Tuning a minibinder against a cobalamin-independent synthase domain

The target is the N-terminal domain of a cobalamin-independent synthase from Desulfovibrio: MQTHILGFPSIGRHRELKLALESFWRGDTCAQTLKETAHNLQHQHWNIQQQAGLTHVATGDFSLYDRMLDTSIMLGAIPSRFAPCDRGGKDESARYFAMARGDASRNIPALEMTKWLDTNYHYLVPEIEPDAVWTPGEHPLLEATMRAAALGFSPKPAVIGPFTWLALAKGQAKADPHSP

The starting design is a 64-residue minibinder: VRRYYFKVEVDGTKIPVEVEELADDDDDDDAVERLVKAFVELFFGNSPDSEEAFKRLLSILRHN

In silico complex, binder last:
């Protein structure tokens, strides 16, 4: 049960998370309830890993929706069209899910979803502008790592590497025939 | 999968962060530099370690 570098798309990984996301998207439950469900699932995962004899428990492998999206958020690589969706007037998840699923009320399309070649894994494609300056923002990896430590686990945080993130943003490493 | 580590201070404790790479270097040096700077800022901020962390991480990535 080793964590893949991208992991599986989280929505289909656990039935409980899928149901919680669908409830949140319908408006039946609030963002705090979704957060608590995610935290409980992570805690269960860490318990299973420790009970299986692992000295360290993984952090950084869990995502509400997509691990590539999580990485883009941490790096601050957020396309400008999502600026109206920021957390200033809404819960912290509004922009996250606008990037994942679009915001029909503002006519803002989601990030493109594409497939790893020869796999069933999909990811949300980061959009890179030639002169973009990325400013790191939210740090869910650090938050999860601190929370695991506070619960008495020995966390082993993991992050998608920058070359992998860049290659996936381009659809694959050096796929463009016009690149050197 | 290539894995390498660098230590990040969290509440006075140094924790190794695993970086997982499935891809090689990229020819777009400007994009790589911007991305590695963001990566270093994410984990080290403006600490005195930031410049050294940047050089170390870039060296590791360029010499996979």
């Amino acid at each position: 049960m080793q964590t893949h570098i991208l992991g599986f798309p989280s929505i289909g990984r656990h039935r409980e998370l899928k149901l919680a996301l669908e409830s949140f998207w319908r408006g039946d439950t609030c963002a705090q309830t979704l957060k608590e469900t995610a935290h409980n699932l992570q805690h269960q995962h860490w318990n299973i890993q420790q009970q299986a004899g692992l000295t360290h428990v993984a952090t950084g492998d869990f995502s509400l929706y997509d691990r590539m999206l999580d990485t883009s958020i941490m790096l601050g690589a957020i396309p400008s069209r999502f600026a109206p969706c920021d957390r200033g007037g809404k819960d912290e998840s509004a922009r996250y899910f606008a990037m994942a699923r679009g915001d029909a009320s503002r006519n803002i399309p989601a990030l493109e979803m594409t497939k790893w070649l020869d796999t069933n894994y999909h990811y949300l494609v980061p959009e890179i502008e030639p002169d973009a300056v990325w400013t790191p923002g939210e740090h869910p990896l650090l938050e999860a790592t601190m929370r695991a430590a506070a619960l008495g686990f020995s966390p082993k945080p993991a992050v998608i590497g920058p070359f992998t993130w860049l290659a996936l943003a381009k659809g694959q490493a050096k796929a463009d025939p016009h690149s050197p | 999968v290539r894995r390498y580590y660098f230590k990040v201070e969290v509440d006075g404790t140094k924790i190794p962060v695993e970086v997982e790479e499935l891809a090689d270097d990229d020819d777009d040096d400007d994009a790589v530099e911007r991305l590695v700077k963001a990566f270093v800022e994410l984990f080290f901020g403006n600490s005195p370690d930031s410049e050294e962390a940047f050089k170390r991480l870039l060296s590791i990535l360029r010499h996979n």

At the site, the binder's second strand pairs with the target's backbone at Pro157, Val159 and Gly161. The binder's first helix lies across a largely nonpolar surface that includes the target's Leu75, Trp134, Pro136 and Pro162, while a binder loop passes the target's Phe163 and Thr164. Every structure and outcome here is a computed prediction, and none comes from an assay. Each mutant is built on, and compared with, the best design so far, called the current lead.

If we swap in V10L+E21K+D27R+D28E, does the binder hold the target any differently? Result: yes, its predicted hold is far weaker, and we drop it. The model cannot place this mutant reliably. In the starting design, the binder's Glu21 hydrogen-bonds to the target's Thr164 side chain and to the backbone at Phe163 and Thr164. Lysine cannot accept hydrogen bonds as a carboxylate does, which makes E21K a suspect, though the other mutations may share the blame.

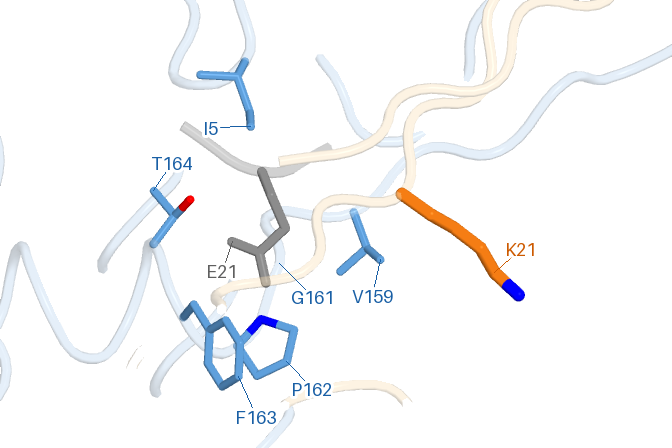
E21K, laid onto the earlier pose near target Gly161, Phe163 and Thr164, with the old side chain gray, the new one orange and target residues blue. These views use one predicted model apiece and draw its polar contacts as dashes; only those that persist from model to model count as bonds in the text.

Is P16D+V19S+A23L+L35T likely to make the binder stickier? Result: no, it is predicted to be far less sticky, and is set aside. The binder shifts on the target. Its Val19 rested against target Val159, which serine only grazes. Its Leu35 sat among target Leu75, Trp134, Pro162 and Trp165, whereas threonine meets Phe163 instead. Making two nonpolar contact residues polar is a plausible cause, but neither mutation is tested alone.

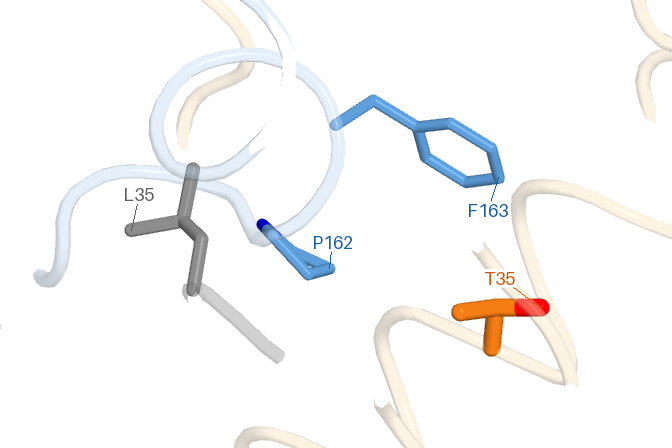
L35T near target Pro162 and Phe163, with the old binder laid onto the new pose.

Would you keep P16N or drop it? Result: drop it, since predicted binding suffers. The binder's Pro16, in the pairing strand, only skims target Pro157, and asparagine makes similarly faint contacts there and with His56, Pro155 and Lys156. Elsewhere, binder Ala38 leaves target Pro136 while binder Ile15 gains target Thr145. These contacts offer no clear explanation for the loss.

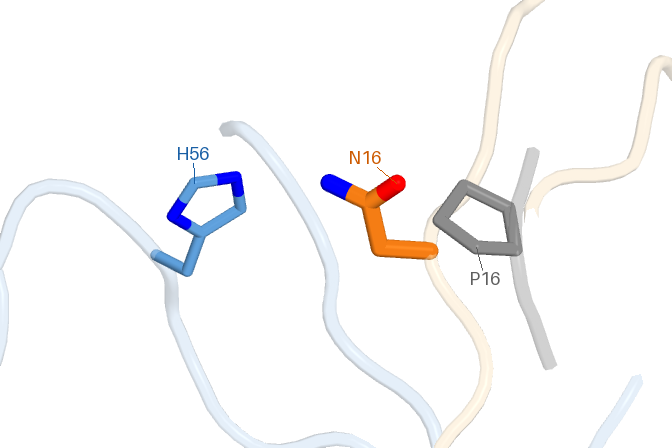
P16N beside target His56.

Is L35V likely to strengthen binding? Result: yes, the prediction improves, and this mutant becomes the current lead. In the binder's first helix, valine keeps leucine's contacts with target Trp134, Pro162 and Trp165. It gives up target Leu75, which binder Ala38 now reaches. A shorter side chain that remains nonpolar may let the helix settle more comfortably.

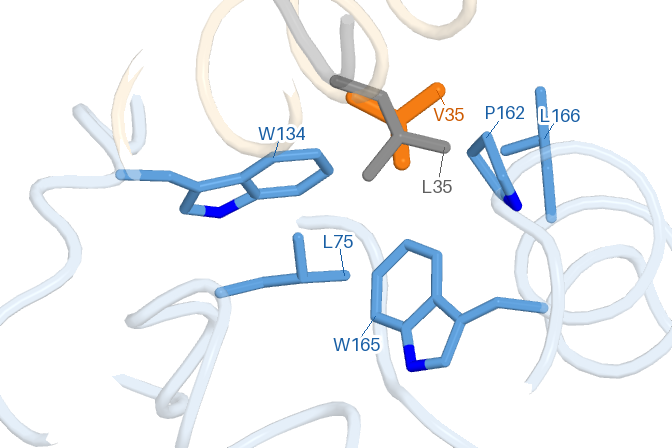
L35V among target Leu75, Trp134, Pro162, Trp165 and Leu166.

Can we order A31L without worrying about losing binding? Result: yes, binding is expected to improve, and we carry the mutation forward. Near the start of the same helix, the binder's Ala31 touches target Leu166. Leucine keeps that contact and extends to target Ile128, so it probably fills nonpolar space that a methyl group leaves empty.

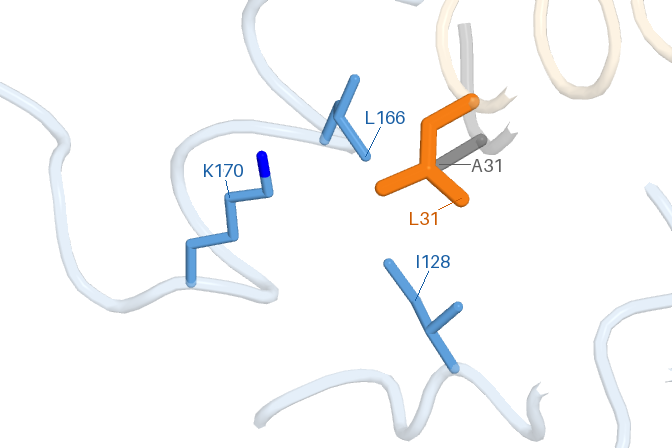
A31L near target Ile128, Leu166 and Lys170.

Does the binder hold on any differently with D49Q+L61H? Result: yes, it holds better in the model, and both mutations join the current lead. Both lie in the binder's second helix. Position 49 has no lasting contact with the target before or after, and His61 retains leucine's contact with target Phe163 while losing Pro162. Farther away, binder Ala23 gains a backbone-to-backbone hydrogen bond with target Thr164. The benefit may be indirect, and we cannot assign it to either mutation.

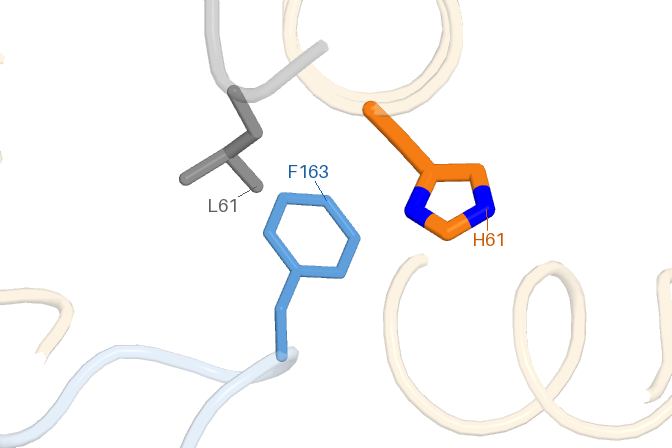
L61H beside target Phe163, with the old binder laid onto the new pose.

Will F39H make the binder stickier? Result: no, the model makes it far less sticky, so phenylalanine stays. From the first helix, the binder's Phe39 presses against target Leu75, Val159 and Pro162. Histidine loses Val159, though it gains Gly161 and a hydrogen bond to the target's Ile160 backbone. That bond apparently cannot repay the cost of putting a polar ring in such oily surroundings.

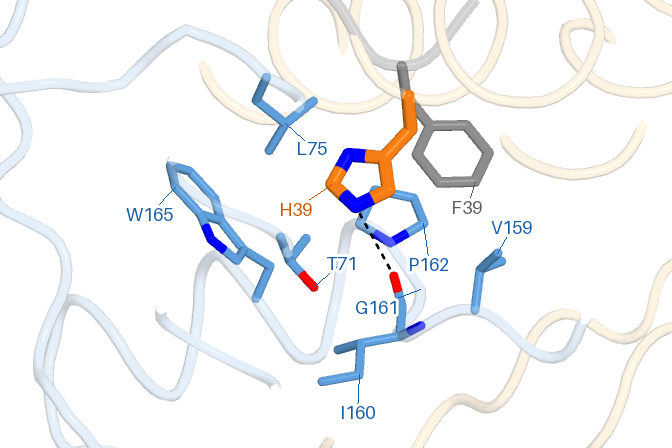
F39H among target Leu75, Val159, Ile160, Gly161 and Pro162.

Should we keep or drop L22F+L42M? Result: either would do, as predicted binding hardly shifts, and the current lead stands. In the binder's loop, Phe22 preserves leucine's contacts with target Ile5 and Trp116 and its backbone hydrogen bond to Thr164. In the helix, Met42 still meets target Met74, Pro136 and His139, and adds Leu75. Each nonpolar replacement seems to do much the same job as the original.

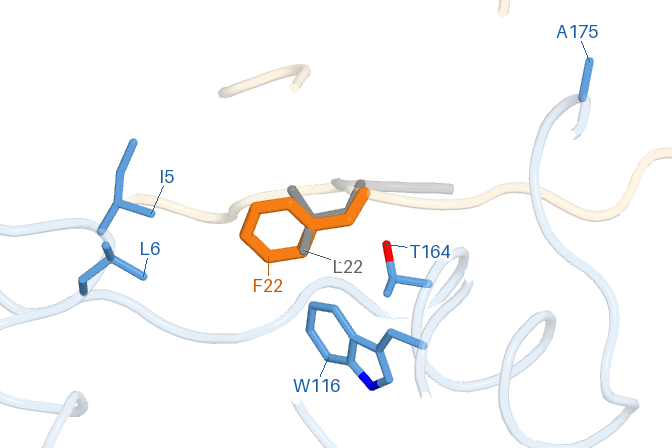
L22F near target Ile5, Leu6, Trp116 and Thr164.

Is stronger binding likely with P16Y? Result: no, it is predicted to be about neutral, and we leave it out. Like proline, tyrosine makes only glancing contact with target Pro157, so the large ring finds little to bind. Since tyrosine is tolerated, the earlier loss with asparagine is unlikely to reflect a strict need for proline.

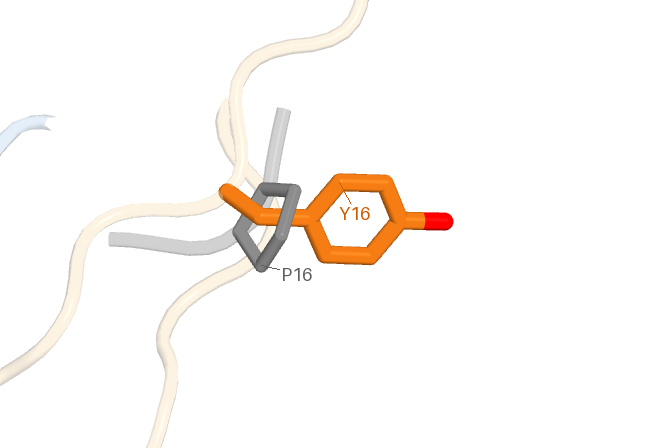
P16Y, with no target residue close enough to be drawn.

Could we order E20S+A23E+D25K+D26I without risking binding? Result: yes, predicted binding improves, and the whole set enters the current lead. The binder's Asp26 had no consistent partner, whereas Ile26 lies against target Phe163, Leu166 and Ala167. Binder Glu23 keeps the backbone bonds to target Thr164 and trades Ala173 for Ala167 and Leu168, while Ser20 preserves the strand pairing. The salt bridges from binder positions 25 and 27 to target Lys170 disappear. Better nonpolar coverage by the loop may outweigh those charge pairs, although no single mutation can claim the gain.

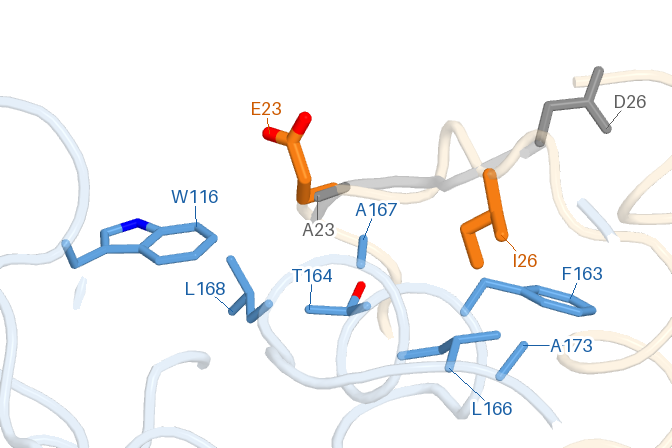
A23E and D26I near target Phe163, Thr164, Leu166, Ala167 and Leu168.

If we swap in Y4S+E18M+E23F+L57V, does the hold change? Result: yes, the modelled hold weakens, and we discard the mutant. The binder's Phe23 reaches target Leu117 but loses the backbone-to-backbone bond that Glu23 makes with Thr164. Binder Ser4 gives up tyrosine's light touch on the target around Pro162, while Met18 and Val57 keep their predecessors' partners. The missing bond could matter, as could smaller side chains within the binder's own fold.

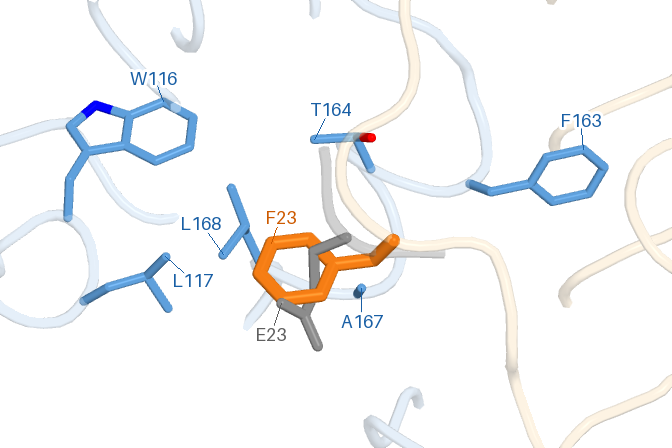
E23F near target Leu117, Thr164, Ala167 and Leu168.

Is L42G likely to make the binder stickier? Result: no, it is expected to be less sticky, so we retain leucine. The binder's Leu42 nestles against target Met74, Pro136 and His139, which glycine scarcely reaches, and binder Glu23 also loses its bonds to target Thr164. Glycine probably leaves a gap and may loosen the helix. That fits the earlier tolerance of methionine, which still fills the space.

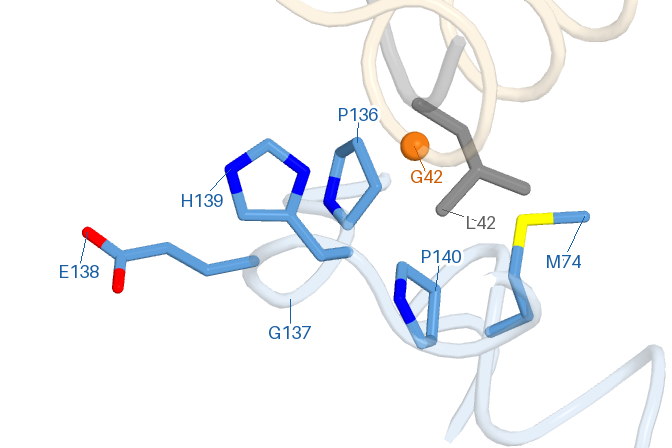
L42G beside target Met74, Pro136 and His139.

Would you keep I15L+V32A+V35A+F39H? Result: no, drop it, because predicted binding suffers greatly. The binder's His39 again loses target Val159, and Ala35 loses the contacts valine makes with target Pro162 and Trp165. Binder Leu15 moves from target Pro157 to Pro155, and Ala32 meets target Phe163. F39H alone was very costly in an earlier lead and may suffice here, so the cost of alanine at 35 remains uncertain.

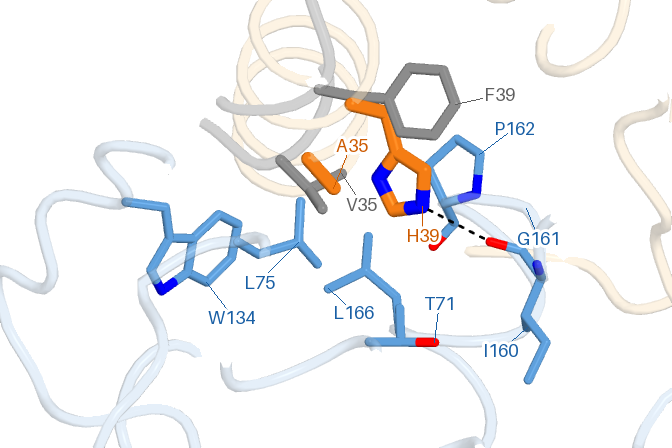
F39H and V35A near target Leu75, Trp134, Ile160, Pro162 and Leu166.

Is L22I likely to strengthen binding? Result: no, the prediction is essentially level, and the current lead is unchanged. The binder's Ile22 still meets target Ile5 and Trp116, exchanging Leu6 for Thr164, and its backbone bond to Thr164 survives. This patch appears undemanding about how a nonpolar side chain branches.

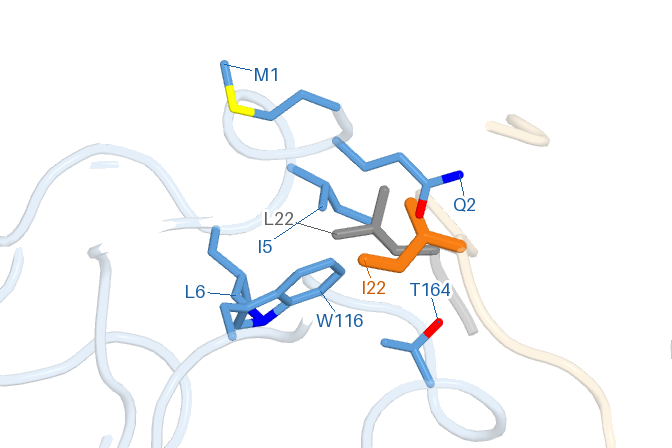
L22I near target Ile5, Leu6, Trp116 and Thr164.

Can we order S20F without fear of losing binding? Result: yes, binding is predicted to hold steady, though with no gain we do not adopt it. The binder's Ser20 touches target Ile5, whereas phenylalanine touches Leu6 and Ala158. Both keep the backbone hydrogen bonds to target Val159 and Gly161, as glutamate did, suggesting that this strand position works mainly through its backbone.

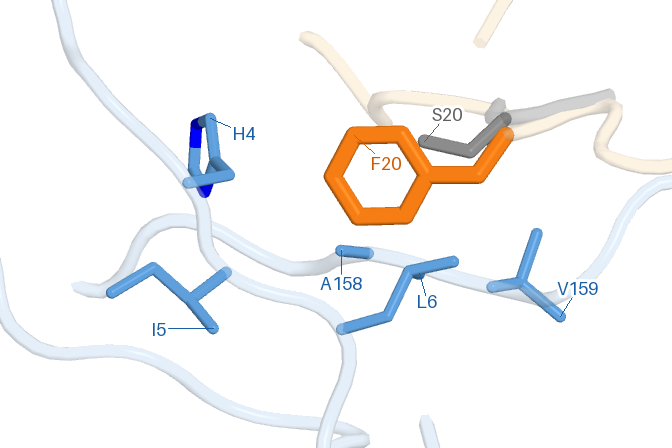
S20F near target Ile5, Leu6, Ala158 and Val159.

Does swapping in V17L+L22M alter the binder's hold? Result: not really, the computed hold is much as before, and the current lead remains. The binder's Leu17 rests on target Pro157 just as valine does. Binder Met22 lets go of target Ile5 but keeps Leu6, Trp116 and the backbone bond to Thr164. Once again, exchanging one nonpolar side chain for another seems to matter little at these positions.

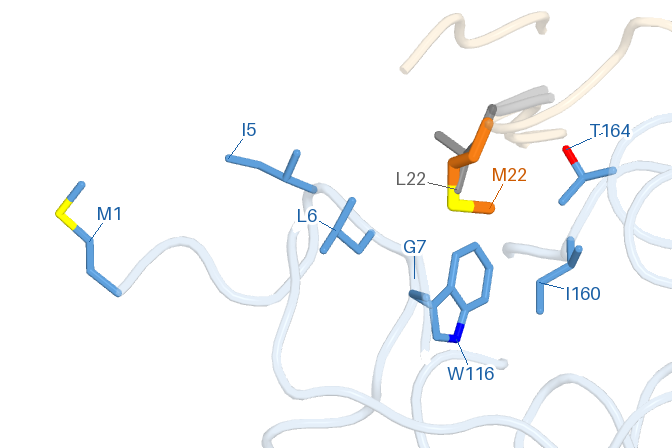
L22M near target Ile5, Leu6, Trp116 and Thr164.

The best design overall carries E20S+A23E+D25K+D26I+A31L+D49Q+L61H together with L35V, and is predicted to bind far better than the start, with a confidently modelled interface: VRRYYFKVEVDGTKIPVEVSELEDKIDDDDLVERVVKAFVELFFGNSPQSEEAFKRLLSIHRHN

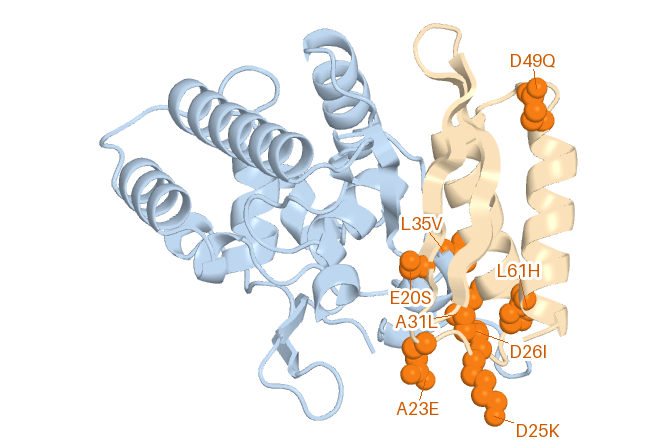
The whole final complex, with the target pale blue, the binder pale orange and the side chains that differ from the start as orange spheres.

What does this target want from a binder? The predictions favor a strand that pairs through binder positions 18 and 20 with target Pro157, Val159 and Gly161, followed by hydrogen bonds from positions 21 to 23 to target Thr164. Glutamate at 21 looks worth preserving, though it was never changed alone. Position 20 tolerates small or large side chains, and 22 accepts a range of sizeable nonpolar ones.

Along the binder's first helix, the predictions favor nonpolar residues sized to their sites: leucine at 31 for target Ile128 and Leu166, valine at 35 for Trp134, Pro162 and Trp165, phenylalanine at 39 for Leu75, Val159 and Pro162, and leucine or methionine at 42 for Met74, Pro136 and His139. Isoleucine at binder position 26, covering target Phe163 and Leu166, is also favored, but only as part of a group. The predictions argue against histidine at 39, glycine at 42 and asparagine at 16, and more tentatively against lysine at 21 or polar residues at 19 and 35.